# Nanobody design against acylphosphatase from a Bacteroidota bacterium

Target sequence: MPRARWRVQIFGKVQGVFFRKYAQMTAESLGLGGFVQNEPDGSVLAEIEGEEDALEKFVQWAHRGSPAARVERVVVKKDLPLVGEQAFRITG

Starting nanobody, numbered sequentially along the chain: QVQLAESGGGLVQAGGSLRLSCAASGRSLRLYFMGWFRQAPGKERDFVAGIFLGIGLIYYADSVKGRFTITRDNYKNTLYLQMDSLKPEDTAVYYCKGILISLEDEGFERVWGQGTLVTVSS

Computed backbone of the complex, before any changes:
């Protein structure tokens, strides 16, 4: 599978519910690099980089989110430029 | 404390098969993820296959799809990796990884096994 980088924005009850920590563990388990952060509008923003199958699995997970989350919408923008990130970080 | 113990590695000819086992043991196990990684000499650990236990999601790296099969015995907390059609490129130390949710503070704990060597000769 070719490598790609996607932007994933997650809306709902997704802040204050450990969402970013679960996202980090999920991305690490899938071998993905990138970041995840809380946004001022109450959403969670992630950029994920790696094999396309793994990116799709991350998005599948994001529709469920952490156990305490209530995910209402996931928006994906594909075809971001590659950065070469190998680690997945919580940035904010 | 949780421990992971791998077994099943060894020397095999190309085209052959091996089955790896990873047994998880410890009190109050609440596993989020179990999976396999491998490390060839001079390289970083690469994801091979894994399962997210809460959502039942199974994922394989492209390089092993169709050749490797992951299965799990929930009662024994044991993950298996059936490796078929082995290639010299599969030669590596295979590590089992677990990610657990702490019952005390809802934190995460990452646990690695000690690894099991798989050598595939041409």
């Amino acid at each position: 599978m070719p490598r790609a980088r996607w932007r994933v924005q997650i809306f709902g009850k997704v802040q204050g519910v450990f969402f970013r920590k679960y996202a980090q563990m999920t991305a690490e388990s899938l071998g993905l690099g990138g970041f995840v952060q809380n946004e001022p509008d109450g959403s969670v923003l992630a950029e994920i980089e790696g094999e396309e199958d793994a990116l799709e699995k991350f998005v599948q997970w994001a529709h469920r989110g952490s156990p305490a989350a209530r995910v209402e919408r996931v928006v994906v923008k594909k075809d971001l430029p590659l950065v070469g990130e190998q680690a997945f970080r919580i940035t904010g | 404390q949780v421990q992971l113990a791998e077994s099943g590695g060894g020397l095999v000819q190309a085209g052959g098969s091996l089955r790896l086992s990873c047994a998880a043991s410890g009190r109050s196990l609440r596993l989020y993820f179990m999976g396999w990684f491998r490390q060839a000499p001079g390289k970083e650990r690469d994801f091979v296959a894994g399962i997210f236990l809460g959502i039942g999601l199974i994922y394989y790296a492209d390089s092993v799809k169709g050749r490797f099969t992951i299965t799990r015995d929930n009662y024994k907390n044991t993950l298996y990796l059936q490796m078929d059609s082995l290639k010299p490129e599969d030669t590596a130390v295979y590590y089992c990884k677990g990610i657990l949710i702490s019952l005390e503070d809802e934190g995460f704990e990452r646990v690695w096994g000690q690894g099991t060597l798989v050598t595939v000769s041409s």

All structures and outcomes here were computed, not measured, and real binding may differ.

## CDR2, CDR3 and the target helix

In round 1, the binder bearing Phe52→Ile + Leu103→Glu + Glu106→Asp was predicted to bind more strongly than the starting design. In CDR2, Phe52 had covered target Thr26, Ser29 and Leu30, while the smaller Ile kept only Ser29. In CDR3, position 103 made no stable contact either way, and Asp106 only grazed the target. Binder Gly107 gained a backbone hydrogen bond to target Lys21, and binder Phe108 shifted from target Tyr22 toward Gln24 and Glu28. No substitution could be credited individually, and the variant became the current lead.

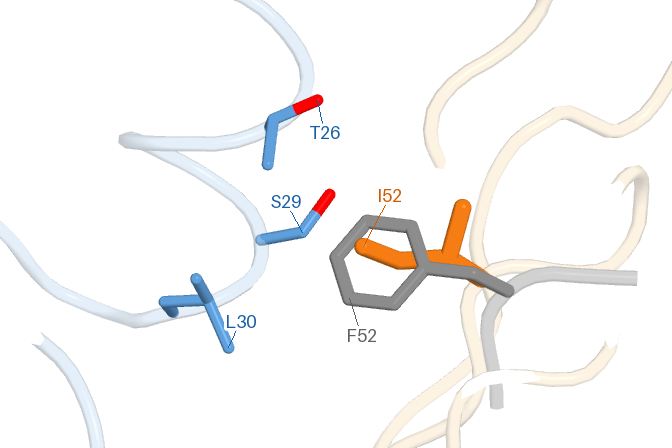
Phe52→Ile beside target Thr26, Ser29 and Leu30, with the old side chain gray, the new one orange and target residues blue. Dashes in these pictures mark polar contacts in a single prediction; the text counts only contacts that most of the models share.

In round 2, Phe108→Ile gave a weaker predicted binder and was dropped. The ring had lain across target Gln24, Met25 and Glu28, whereas Ile touched Lys21 and Met25, and the hydrogen bond from binder Gly107 disappeared. In this setting, the ring may have helped position the loop.

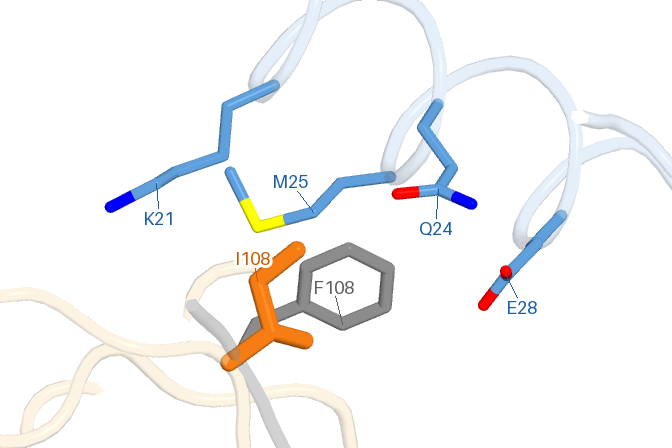
Phe108→Ile with target Lys21, Gln24, Met25 and Glu28.

In round 3, predicted affinity fell sharply for Lys97→Tyr + Asp106→Leu, which was discarded. These CDR3 residues had only brushed the target, Lys97 at Glu28 and Asp106 at Phe18 and Lys21. The variant could not be placed reliably. Each substitution removed a charge near an opposite one, so lost electrostatic attraction was a plausible cause.

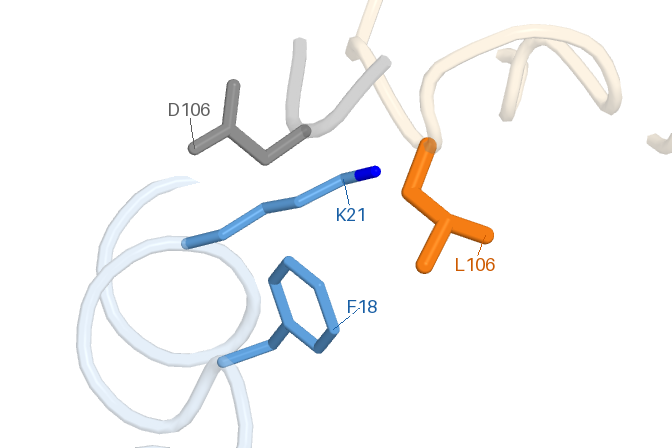
Asp106→Leu, overlaid on the earlier design's pose, near target Phe18 and Lys21.

In round 4, modelled binding by Gly107→Asp resembled that of the current lead, which stayed in place. A salt bridge to target Lys21 replaced the backbone hydrogen bond, while binder Phe108 regained target Tyr22 and left Gln24 and Glu28. The gains and losses seemed to cancel.

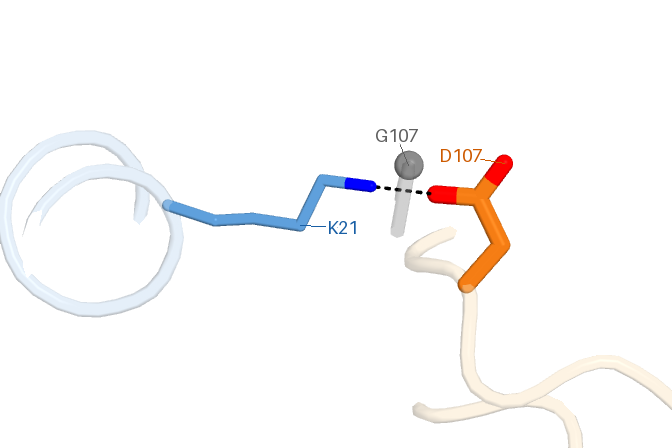
Gly107→Asp beside target Lys21.

## The loops around target Tyr22 and Met25

In round 5, the affinity forecast for Tyr32→Arg + Ile58→Ser + Asp106→Glu was far lower, and the variant was rejected. Tyr32, in CDR1, had rested against target Tyr22 and Met25 and hydrogen-bonded to Thr26 and Trp61. Ile58, in CDR2, had only skimmed target Lys57, and Asp106 was similarly peripheral. No dependable complex emerged to show which substitution mattered.

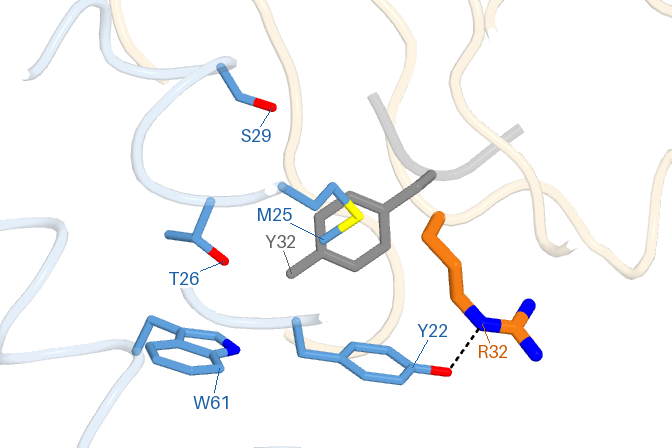
Tyr32→Arg among target Tyr22, Met25, Thr26, Ser29 and Trp61.

In round 6, the binder carrying Ile99→Tyr + Phe108→Met was expected to bind much less strongly and was set aside. Both original CDR3 side chains had touched target Met25, with Ile99 also reaching Ser29. The variant's placement was uncertain, but changing both at once may have spoiled the hydrophobic fit around the methionine.

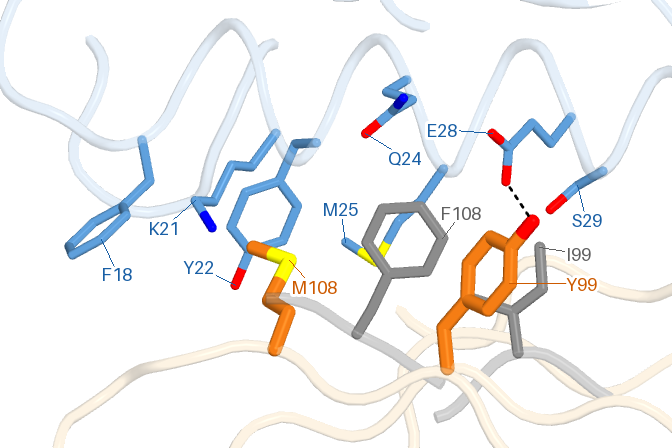
Ile99→Tyr + Phe108→Met near target Tyr22, Gln24, Met25, Glu28 and Ser29.

In round 7, Tyr32→Arg + Gly107→Arg produced a far weaker predicted binder, also discarded. It gave up the tyrosine's ring and hydroxyl and put a positive charge where the glycine had bonded to target Lys21. Repulsion from that lysine was conceivable, but there was no trustworthy model to confirm it.

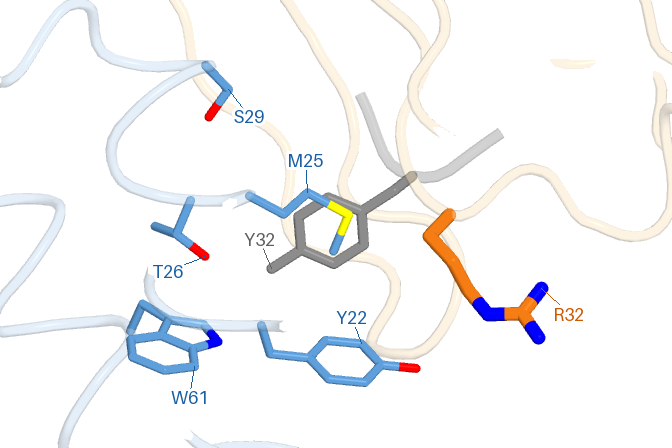
Tyr32→Arg with target Tyr22, Met25, Thr26 and Trp61.

In round 8, predicted affinity went down for Ile99→Met, so Ile stayed. It had sat against target Met25 and Ser29, and the variant had no well-defined binding position. Since methionine is also hydrophobic, this single substitution suggested that the compact, branched shape mattered.

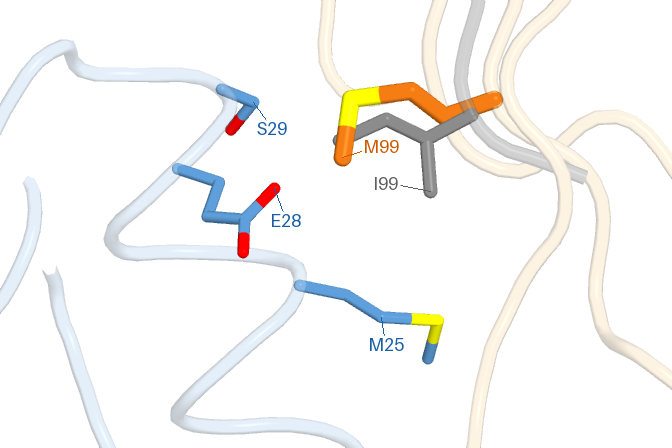
Ile99→Met near target Met25, Glu28 and Ser29.

In round 9, computed binding by Ser102→Asn + Arg110→Gly trailed the current lead by a wide margin, and neither was kept. In CDR3, Ser102 had only grazed target Lys21, but Arg110 had formed a salt bridge with target Glu28. Glycine cannot make that bridge and may loosen the loop, making it the likelier cause, although the complex was too uncertain to tell.

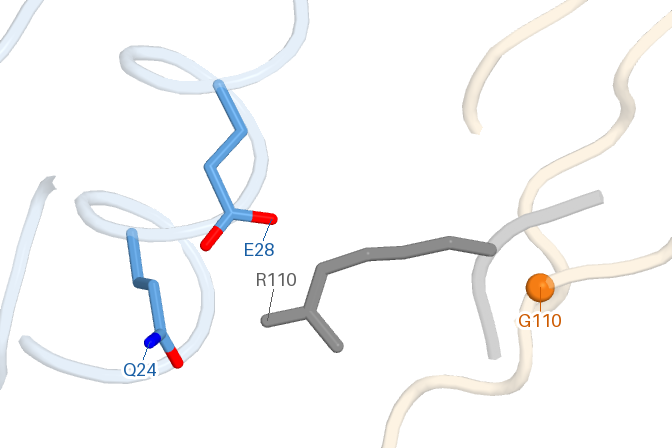
Arg110→Gly beside target Gln24 and Glu28.

In round 10, the forecast for Tyr32→Arg + Ile55→Lys was steeply down, and the pair was dropped. Ile55, in CDR2, had leaned on target Trp61 and Arg64. Lysine there might be repelled by the arginine, but without a reliable placement its effect could not be separated from the loss of binder Tyr32.

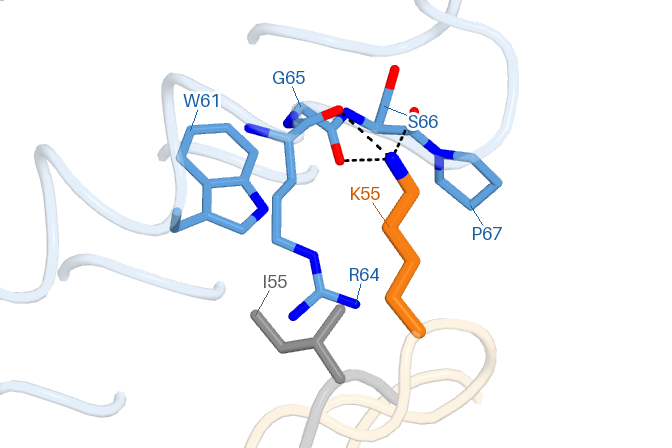
Ile55→Lys near target Trp61, Arg64 and Pro67.

In round 11, the binder with Tyr32→Trp + Gly107→Met was predicted to bind less strongly and was not retained. Trp still met target Tyr22 and Met25 but lacked the hydrogen bonds to Thr26 and Trp61. Met107 only brushed target Lys21, without the backbone bond, and binder Phe108 lost target Glu28. Added bulk apparently did not repay the lost contacts.

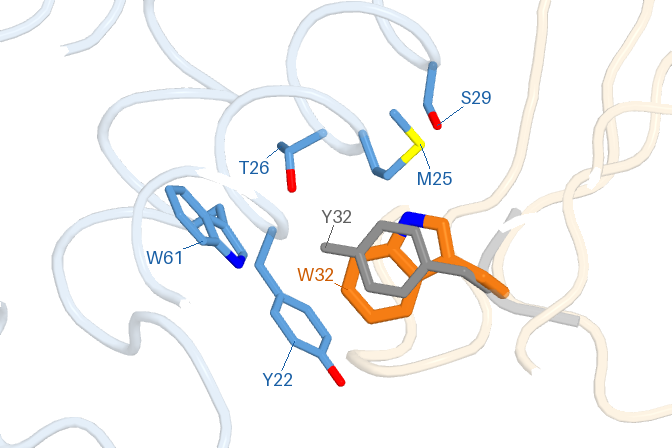
Tyr32→Trp among target Tyr22, Met25, Thr26 and Trp61.

## Around target Ser29 and Leu30

In round 12, Phe33→Ser yielded a stronger predicted binder and became the current lead. This CDR1 position went from pressing a ring against target Ser29 to hydrogen-bonding with it, and the binder's framework Phe47 gained target Leu30 and Gly31. A small hydroxyl probably suited the polar serine and allowed a closer approach. The gain came despite binder Gly107 losing its bond to target Lys21 and binder Phe108 losing target Glu28.

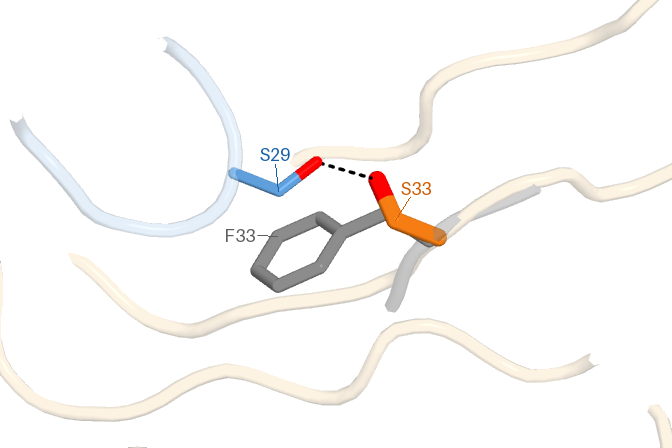
Phe33→Ser beside target Ser29.

In round 13, predicted affinity dropped heavily for Ser33→Ala + Ile101→Val, which was rejected. Alanine could not hydrogen-bond to target Ser29 and scarcely reached it, while in CDR3 both Ile101 and Val101 merely skimmed target Tyr22. The missing hydroxyl was the clearest loss, suggesting that small size was not enough, though Val101 may have contributed.

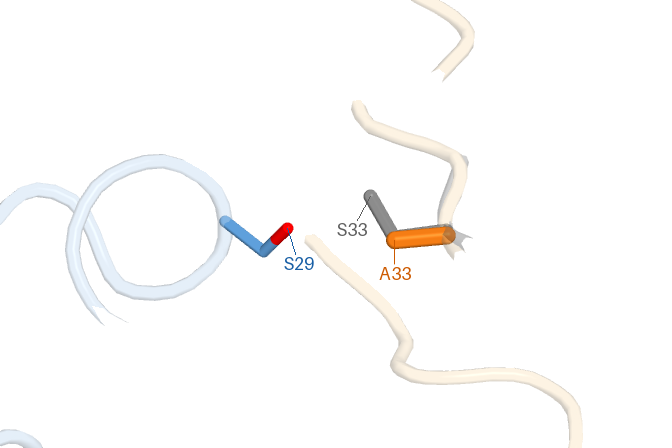
Ser33→Ala beside target Ser29.

In round 14, modelled binding by Tyr32→Phe + Tyr59→Met fell short of the current lead, so both tyrosines stayed. Phe32 remained against target Tyr22 and Met25 but could not hydrogen-bond to Thr26. Met59, in CDR2, still touched target Leu30, Asp53, Ala54 and Lys57 but lost the hydrogen bond to Glu51. Binder Ile55 also slipped off target Arg64. With the packing largely preserved, one or both hydroxyls probably mattered.

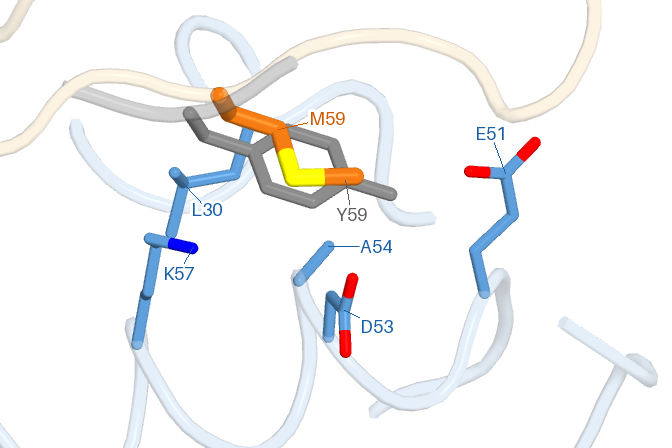
Tyr59→Met among target Leu30, Glu51, Asp53, Ala54 and Lys57.

## The helix face from Lys21 to Glu28

In round 15, the forecast for Tyr32→Arg + Ile101→Leu was up, and the variant became the current lead. Arg32 gave up the tyrosine's contacts except for a light touch on target Met25, and Leu101, like Ile, only grazed target Tyr22. Elsewhere, binder Ser33, Phe47 and Leu57 gained target Met25, Ser29 and Leu30, respectively, hinting at a resettled interface. Arg32 had appeared in much weaker predictions with other partners and with Phe33 present, so its effect probably depended on context.

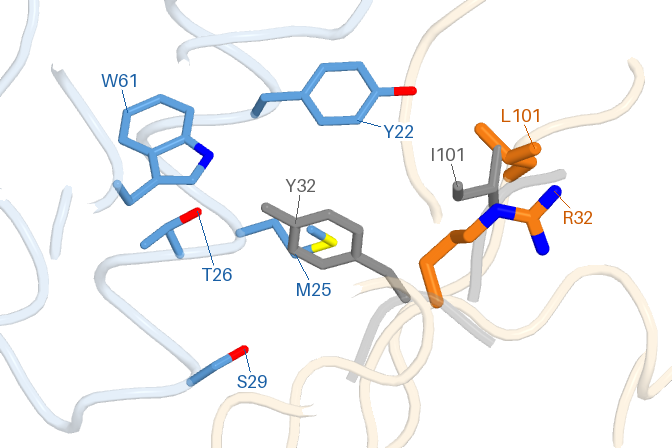
Tyr32→Arg + Ile101→Leu near target Tyr22, Met25, Thr26, Ser29 and Trp61.

In round 16, the binder bearing Phe108→Ile was expected to bind far less strongly and was discarded. The ring had now spanned target Lys21, Tyr22 and Met25, and without it the complex could not be modelled reliably. As in round 2, isoleucine by itself seemed a poor replacement.

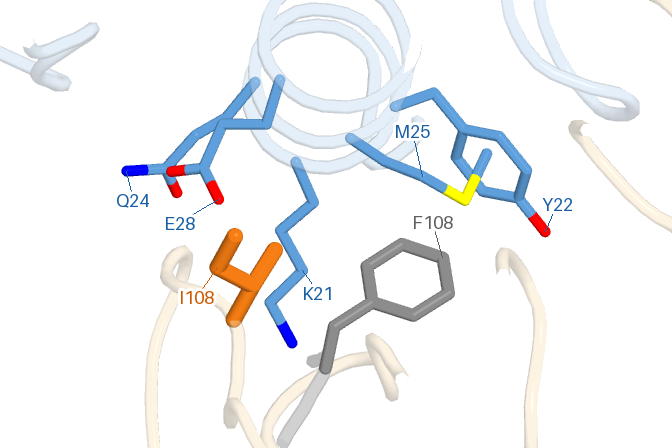
Phe108→Ile with target Lys21, Tyr22, Gln24, Met25 and Glu28.

In round 17, Ile55→Asp + Phe108→Ile gave a stronger predicted binder, and both were kept. Ile55 had only lightly touched target Trp61 and Arg64, and Asp55 made no lasting contact. Ile108 lay against target Gln24, Met25 and Glu28, with a backbone hydrogen bond to Gln24, while binder Leu101 took over target Lys21 and Tyr22. Binder Tyr59 gained a hydrogen bond to target Ala54's backbone, though binder Arg110 lost one to target Gln24. Only Asp55 distinguished this variant from round 16, so it made the difference alongside Ile108. The contacts did not explain how, although longer-range attraction to target Arg64 was possible.

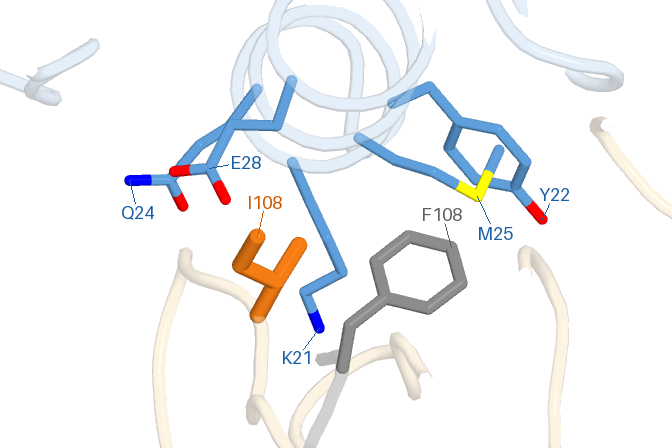
Phe108→Ile against target Lys21, Tyr22, Gln24, Met25 and Glu28.

## What the target wants from a binder

The best design came from round 17 and combined the substitutions of rounds 1, 12, 15 and 17. It had a confidently modelled interface and far better predicted binding than the start.

Final sequence: QVQLAESGGGLVQAGGSLRLSCAASGRSLRLRSMGWFRQAPGKERDFVAGIILGDGLIYYADSVKGRFTITRDNYKNTLYLQMDSLKPEDTAVYYCKGILLSEEDDGIERVWGQGTLVTVSS

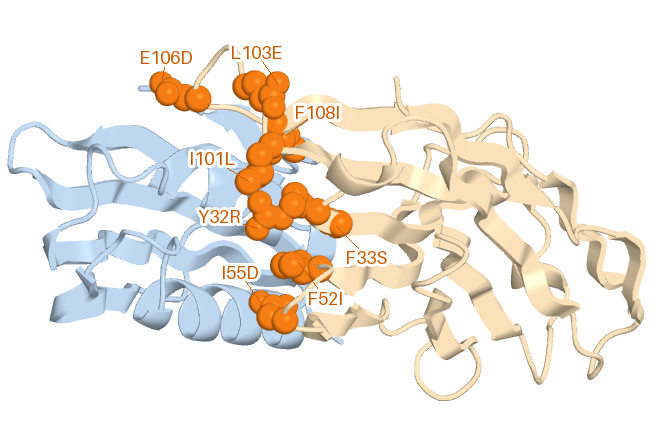
The final complex, with the target pale blue, the binder pale orange and side chains that differ from the start as orange spheres.

The predictions favored hydrophobic cover for target Met25, supplied by binder Ile52, Ile99, Leu101 and Ile108, and for target Leu30, supplied by binder Phe47, Leu57 and Tyr59. Between those patches, target Ser29 preferred a small hydrogen-bonding partner, binder Ser33. The hydroxyl of binder Tyr59, near target Glu51 and Ala54, also looked worth keeping.

Complementary charges ringed this core in the final model: binder Lys97 and Arg110 paired with target Glu28, binder Asp106 with target Arg20, and binder Lys65 with target Asp53. Target Lys21 bonded to the CDR3 backbone.

The predictions argued against Phe at binder position 33 and Met at 99. Less directly, they discouraged removing the CDR3 charges or placing positive residues near target Lys21 and Arg64. Arg32 and Ile108 were favored only in particular combinations, so neither should be transferred without the substitutions that accompanied it.